An antibody Fv against bacterial arsenate reductase

The surface of arsenate reductase covered by this antibody fragment consisted of charged helices and neighbouring loops, with a small nonpolar patch of glycine, phenylalanine and proline among the acidic and basic side chains.

Target sequence: MIQIFGGRKCRATQRALRFFKDRGIEVQFRDIEIKPPSPGELDDIARSAGGFPALLDDDSPAARARGLAHLVYDAREELLRDAGLLRTPLVRPGKGQAAVGMDEKAWKLFADASKG

Starting Fv: VH: QVQLQESGPGLVKPSQTLSLTCSFSGFSLSEKYVAVGWIRQPSGKGLEWLAHILGSDKKSYNPSLKSRLTISKDTSKNQVSLKITSVTAADTAVYFCARFSLWPLYFDSWGQGTLVTVSS VL: DIQMTQSTSSLSASVGDRVTITCRASQSDELLVNWYQQKPGKAVKLLIYWADQLQSGVPSRFSGSGSGTDYTLTISSLQQEDFATYFCQQASYKPFTFGQGTKLEIK

Predicted complex (target, then binder):
Amino acid sequence: MIQIFGGRKCRATQRALRFFKDRGIEVQFRDIEIKPPSPGELDDIARSAGGFPALLDDDSPAARARGLAHLVYDAREELLRDAGLLRTPLVRPGKGQAAVGMDEKAWKLFADASKG
Amino acid sequence: QVQLQESGPGLVKPSQTLSLTCSFSGFSLSEKYVAVGWIRQPSGKGLEWLAHILGSDKKSYNPSLKSRLTISKDTSKNQVSLKITSVTAADTAVYFCARFSLWPLYFDSWGQGTLVTVSS
Amino acid sequence: DIQMTQSTSSLSASVGDRVTITCRASQSDELLVNWYQQKPGKAVKLLIYWADQLQSGVPSRFSGSGSGTDYTLTISSLQQEDFATYFCQQASYKPFTFGQGTKLEIK
Repeated sequence: MIQIFGGRKCRATQRALRFFKDRGIEVQFRDIEIKPPSPGELDDIARSAGGFPALLDDDSPAARARGLAHLVYDAREELLRDAGLLRTPLVRPGKGQAAVGMDEKAWKLFADASKG
Repeated sequence: QVQLQESGPGLVKPSQTLSLTCSFSGFSLSEKYVAVGWIRQPSGKGLEWLAHILGSDKKSYNPSLKSRLTISKDTSKNQVSLKITSVTAADTAVYFCARFSLWPLYFDSWGQGTLVTVSS
Repeated sequence: DIQMTQSTSSLSASVGDRVTITCRASQSDELLVNWYQQKPGKAVKLLIYWADQLQSGVPSRFSGSGSGTDYTLTISSLQQEDFATYFCQQASYKPFTFGQGTKLEIK
């Protein structure tokens, strides 16, 4: 089973959901507006991504509204405060593994490992 | 090469304000993903995180002490200061400053600590 | 707040022994757990981060493990310079919290 964190209106999230469902892989969808990543889940994803800044979407409406591109900030604290800043989807096959955003190459690797 | 050094009053009377200064070298608060924080240790007891500050002036405080704590910085002097108001005997401790990494989230360089005693 | 409990306040061991120090978290979330060494008259030193990652410059006889609520620091072959107090610390939730410490005495 693969976790996917994202928004129902996010096109990249919709593509990830379809990608794994078309391949017969069970998905746990986490709507970030309802149940965002816990601190532990976020930290684990950041470890896989090489840091919290990689998880933050500078071009999101939330980031633009806050002017984050022009500030020095604590990315982890901002992402915990507002999941709307997340670069979606976050695709997590298990602890220690994640793909951030549109990454069909990583999704293929996760799908292949799920069958093995 | 990273060094931090605490300085403080040694002795403070109850109800007064405790002021501490951390002077550091080998890094700057203008660097990304770096903060300077304060941790204290009462005699024979564990460590308690108090506060930390980023170069952006973003501050975080231990909620149990927040109403009495003020952290501030002087980036040009490589200094961070902590004030604790209305002290009691419970504030007697060794006070450490330390560099906090915002990634991977640890305290990777510590000062030697300075003892502060609150006594009449 | 997440409490970190080191149930053993003091351990005695001999040079060459394998020593295990334990730490228990009050919640079973995926915690970032760090381990620190405190020696008299010296600055506190980071040993292990994220439960099992060895900090640069730390001898390989130190290792960490754990998940959920239970975390351990292991010294595979105790050396004379390892007598110290060891603290676990969680960095996932503010306030950051430390264990009470385990003093390792070498006999």

All structures and binding effects described here were predicted by computation rather than measured in a laboratory. The prefixes H: and L: mark the binder's heavy and light chains, and unprefixed residues belong to the target. Numbering is sequential along each chain. Each mutant was built from and compared with the reference, meaning the best design up to that point.

1. L:Gln53→Arg weakened predicted binding. The glutamine, in CDR-L2, had rested against Arg47, so repulsion between neighbouring arginines was a plausible cause, although the mutant could not be placed reliably on the target. The starting design remained the reference.

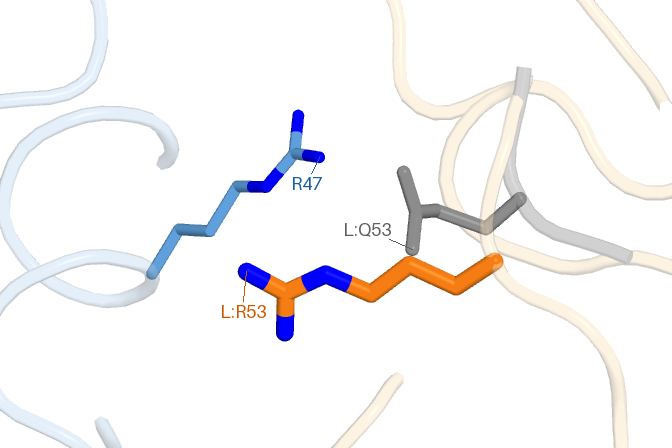
L:Gln53→Arg beside Arg47, with the old side chain gray, the new one orange and the target blue. Only one of the repeated predictions is pictured each time, with dashes for its possible hydrogen bonds; the description keeps to bonds found in a majority of the models.

2. H:Leu105→Tyr merited attention because it greatly improved predicted binding. In CDR-H3, the leucine had lain against Phe52 and Arg76. Tyrosine kept the Arg76 contact, and both touched and hydrogen-bonded to Asp74, while H:Trp103 lost contact with Arg47. A ring tipped with a hydroxyl probably suited this site by offering a flat face to the arginine and a donor to the carboxylate. This mutant became the reference.

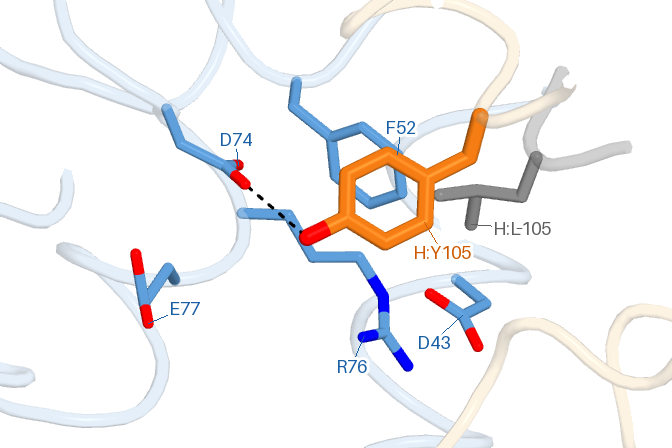
H:Leu105→Tyr among Phe52, Asp74 and Arg76.

3. With L:Leu32→Ile, predicted binding went up. Either isomer at this CDR-L1 position touched Asp43 and Arg76, but L:Trp50 now reached Asp43 as well. Branching nearer the backbone may have improved the local fit. The change was carried forward.

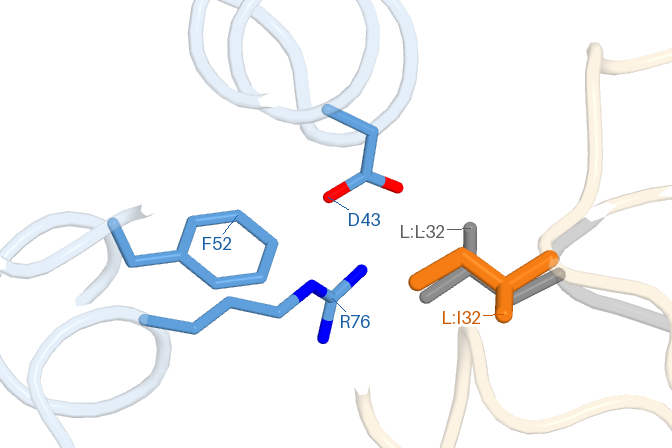
L:Leu32→Ile with Asp43, Phe52 and Arg76.

4. Once H:Ser56→Asn + H:Lys58→Arg + H:Trp103→Gln + L:Tyr93→Glu was introduced, the modelled interaction weakened. The CDR-H3 tryptophan had covered Gly50, Gly51 and Phe52 and hydrogen-bonded to the Gly50 backbone, whereas glutamine met only Pro53. In CDR-L3, L:Glu93 gave up the contact with Pro39. In CDR-H2, H:Asn56 preserved the bond to the Val72 backbone, and H:Arg58 paired with Glu77 but no longer Glu78. Reduced packing may have contributed, but no single change could be blamed, and none was kept.

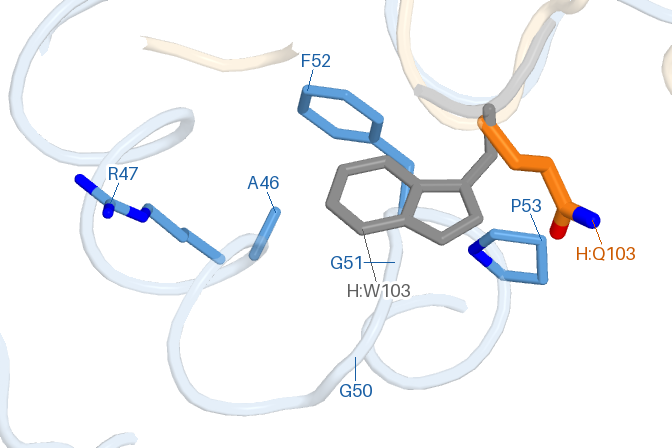
H:Trp103→Gln near Gly50, Gly51, Phe52 and Pro53.

5. H:Tyr33→Lys + H:Tyr105→Lys + L:Ile32→Val + L:Tyr93→Phe sharply weakened predicted binding and was set aside. No dependable model of the complex emerged. The lysines replaced rings that had lain on Pro53 and Arg76, and H:Lys105 may have been repelled by that arginine. The milder light-chain changes could not be judged separately.

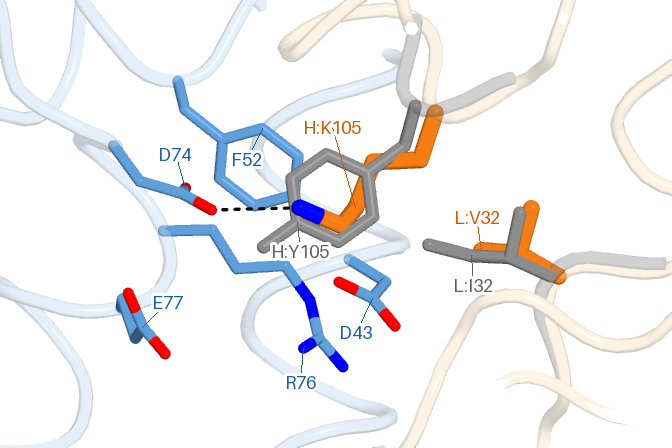
H:Tyr105→Lys and L:Ile32→Val with Asp43, Phe52, Asp74 and Arg76.

6. H:Lys58→Arg was instructive because it scarcely moved predicted binding. Lysine had formed salt bridges with Glu77 and Glu78, while arginine retained only the latter, and both sat close to the like charge of Arg81. Either cation apparently served this mixed patch. The reference kept lysine.

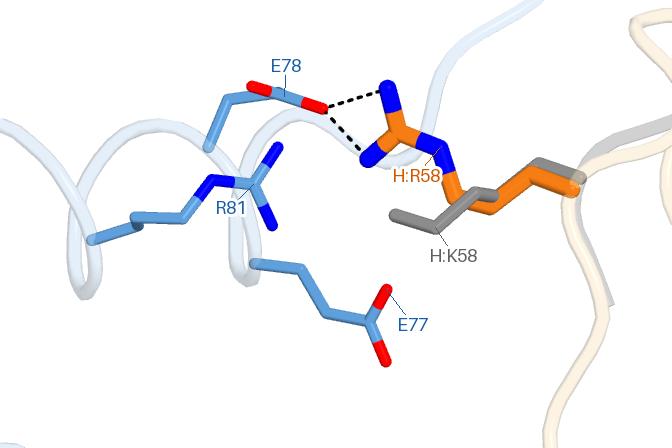
H:Lys58→Arg beside Glu77, Glu78 and Arg81.

7. With H:Leu54→Tyr + H:Trp103→His + H:Tyr105→Asn + L:Glu30→Tyr, predicted binding fell steeply, and the reference stood. The mutant's position on the target was uncertain. Losing the H:Tyr105 ring was one possible cause. Another was crowding where H:Leu54, in CDR-H2, had fitted against Val72, Tyr73 and Asp74.

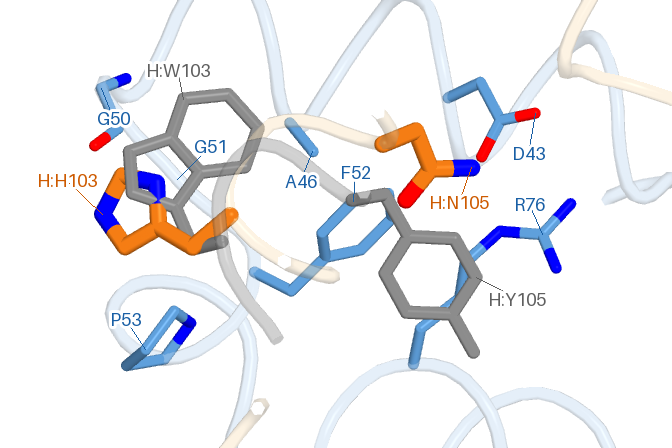
H:Trp103→His and H:Tyr105→Asn near Gly50, Phe52, Pro53 and Arg76.

8. Once H:Ser56→Thr was introduced, the computed interaction weakened greatly. Threonine preserved the serine's contact with Val72 and its hydrogen bond to that residue's backbone, and it also touched Leu71. These contacts did not explain the loss, though the added methyl may have fitted poorly against the loop. Serine was retained.

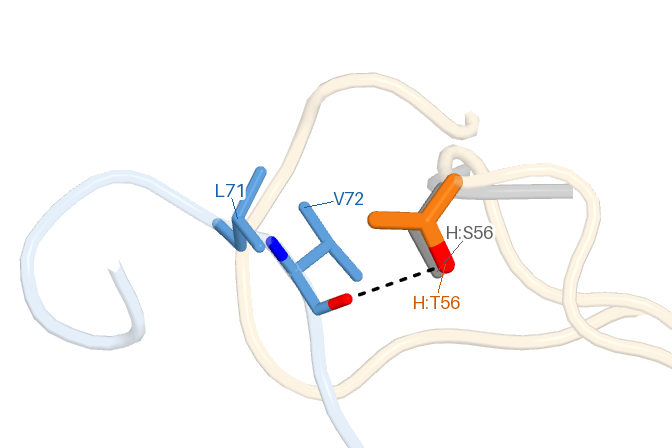
H:Ser56→Thr beside Leu71 and Val72.

9. H:Trp103→Asn left predicted binding essentially unchanged. Asparagine hydrogen-bonded to the backbone of Phe52 instead of Gly50 and lay against Gly51 and Pro53, while L:Trp50 gained contact with Ala46 and a backbone hydrogen bond to Arg47. These gains seemed to offset the missing indole. The change was not adopted.

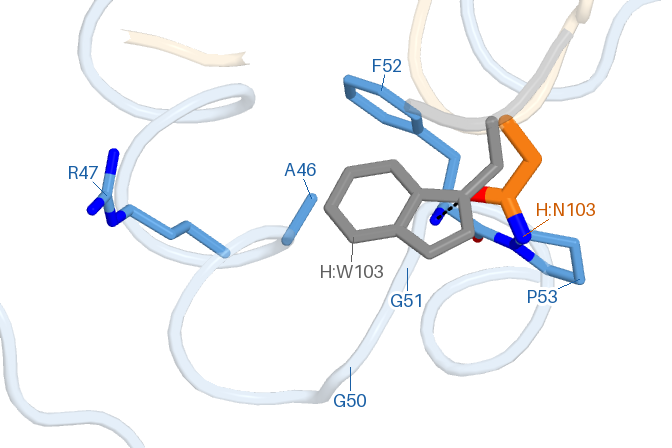
H:Trp103→Asn with Gly50, Gly51, Phe52 and Pro53.

10. H:Ser56→Asn + H:Trp103→Gln + L:Gln55→Glu + L:Ala91→Gly deserved a look because it impaired predicted binding. H:Gln103 touched Gly51 and Pro53 but lacked the bond to the target backbone that tryptophan and asparagine had each made. H:Asn56 still bonded to Val72, and the light-chain positions had little or no target contact before or after. Both heavy-chain changes had also appeared in mutant 4, which cast suspicion on them without separating their effects. The reference stood.

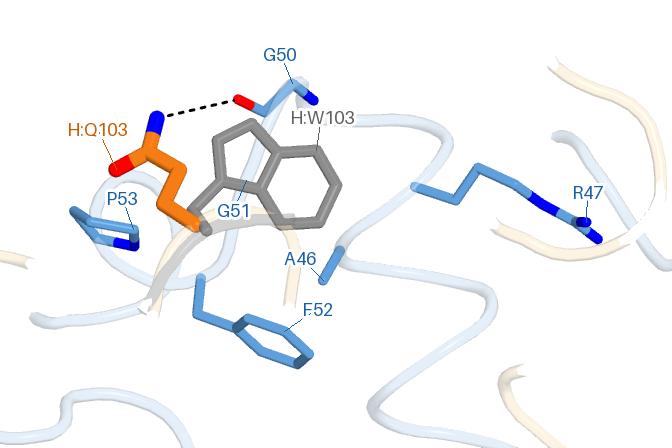
H:Trp103→Gln among Ala46, Gly51, Phe52 and Pro53.

11. For L:Glu30→Gln + L:Trp50→Asn + L:Asp52→Glu + L:Tyr93→Leu, predicted binding dropped sharply, and nothing was kept. In CDR-L2, L:Trp50 had spanned Asp43, Arg47 and Phe52, and L:Asp52 had formed a salt bridge with Arg47. Disturbing this arrangement may have been costly, but there was no trustworthy structure in which to check.

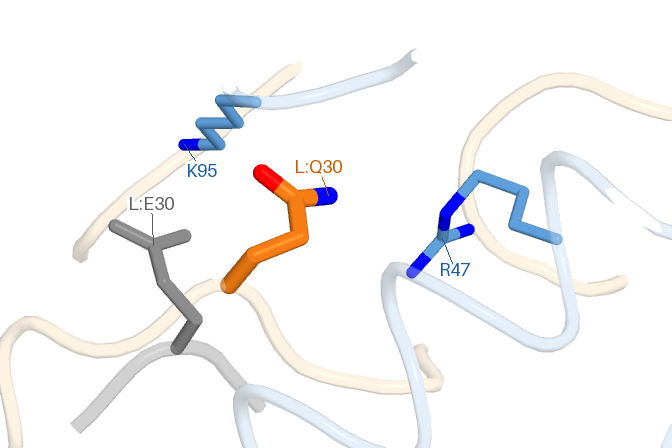
L:Glu30→Gln with Arg47 and Lys95.

12. Once H:Tyr33→Phe + H:Trp103→Ala + H:Pro104→His + L:Tyr93→Glu was introduced, the modelled interaction strengthened. H:Ala103 exchanged the tryptophan's contacts for a main-chain hydrogen bond with the Phe52 backbone and packing against Pro53. In CDR-H1, H:Phe33 stayed on Pro53, and H:Lys32 gained bonds to the Leu68 and Ala69 backbones. H:His104 grazed Gly50 and Gly51, H:Tyr105 reached Phe52, and L:Glu93 lost Pro39. Removing a bulky indole and a rigid proline may have let CDR-H3 settle differently, although no change was isolated. All four entered the reference.

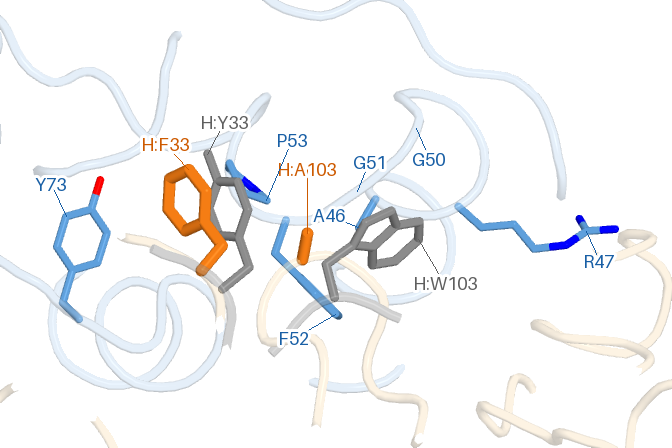
H:Trp103→Ala and H:Tyr33→Phe near Phe52, Pro53 and Tyr73.

13. H:Ser56→Arg + L:Glu30→Gly + L:Ile32→Val + L:Ser92→Asp greatly weakened predicted binding and was discarded. H:Arg56 gained a salt bridge with Glu78 but approached Arg66, L:Asp92 brought its negative charge near Asp43, and L:Val32 lost the isoleucine's contact with Phe52. Repulsion and poorer packing probably outweighed both the new pairing and the removal of L:Glu30 from beside Asp44.

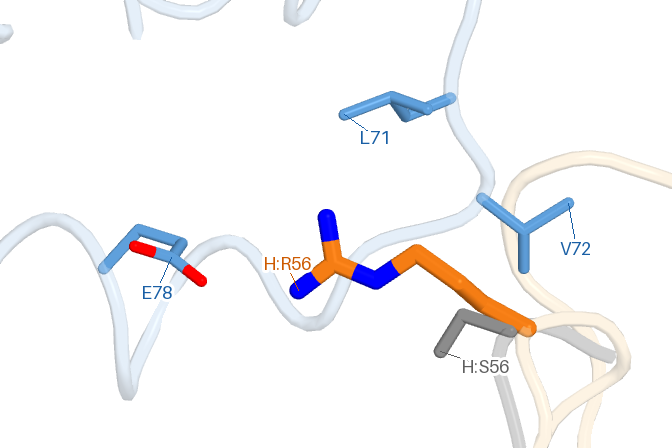
H:Ser56→Arg with Leu71, Val72 and Glu78.

14. H:Glu31→Ser was of interest because it hardly shifted predicted binding. Either side chain at this CDR-H1 position only brushed Val72, suggesting a peripheral role. Its neighbour H:Lys32 traded the Leu68 hydrogen bond for a salt bridge with Asp58. Glutamate was retained.

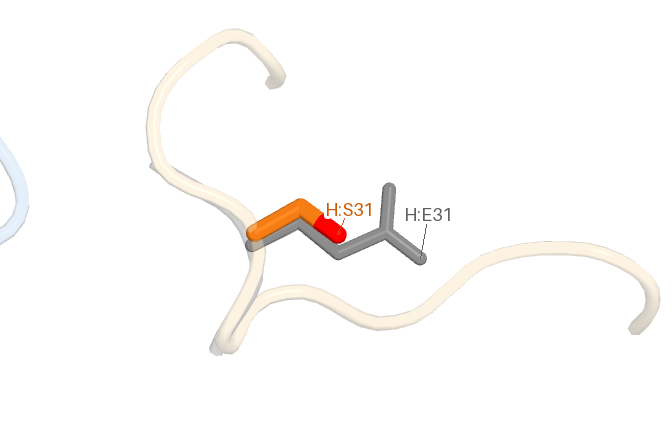
H:Glu31→Ser, with no target residue near enough to be drawn.

15. With H:Tyr105→Glu, predicted binding went down sharply. Glutamate still touched Phe52 and Arg76, but the hydrogen bond to Asp74 gave way to a close approach of like charges. That repulsion probably outweighed any attraction to Arg76, and tyrosine stayed.

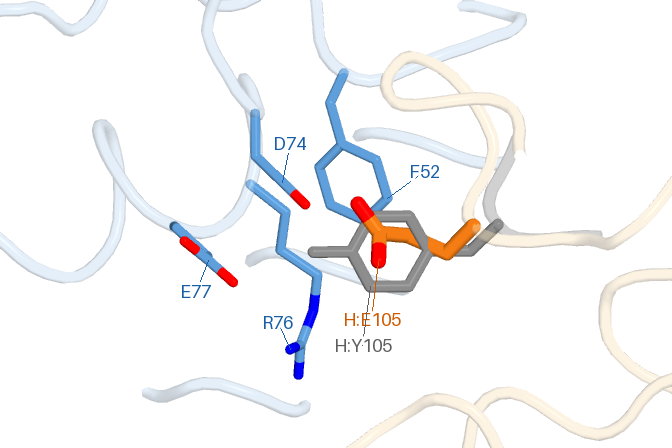
H:Tyr105→Glu among Phe52, Asp74, Arg76 and Glu77.

Mutant 12 was the best design overall, with a confidently modelled interface and far better predicted binding than the start. It carried H:Tyr33→Phe + H:Trp103→Ala + H:Pro104→His + H:Leu105→Tyr + L:Leu32→Ile + L:Tyr93→Glu.

Final Fv: VH: QVQLQESGPGLVKPSQTLSLTCSFSGFSLSEKFVAVGWIRQPSGKGLEWLAHILGSDKKSYNPSLKSRLTISKDTSKNQVSLKITSVTAADTAVYFCARFSLAHYYFDSWGQGTLVTVSS VL: DIQMTQSTSSLSASVGDRVTITCRASQSDELIVNWYQQKPGKAVKLLIYWADQLQSGVPSRFSGSGSGTDYTLTISSLQQEDFATYFCQQASEKPFTFGQGTKLEIK

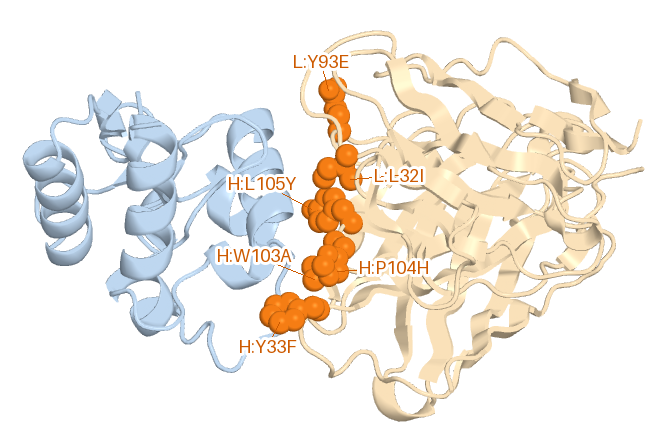
The final complex, with the target pale blue, the binder pale orange and side chains differing from the start as orange spheres.

The predictions most clearly favored tyrosine at H:105, lying against Phe52 and Arg76 and donating a hydrogen bond to Asp74. They also favored isoleucine at L:32 beside Asp43 and a small serine at H:56 against Val72. Further nonpolar contact came from an aromatic H:33 on Pro53, H:Leu54 along Val72 to Asp74, and L:Trp50 over Ala46, Arg47 and Phe52. Complementary charges paired L:Asp52 with Arg47, and H:Lys58 and L:Lys94 with Glu77. At H:103, a hydrogen bond to the target backbone seemed to matter more than bulk.

The predictions disfavored arginine at L:53, an acid at H:105 and even the modest enlargement of H:56 to threonine. Because acidic and basic residues lay side by side on this surface, a new charge that complemented one of them risked repelling its neighbour.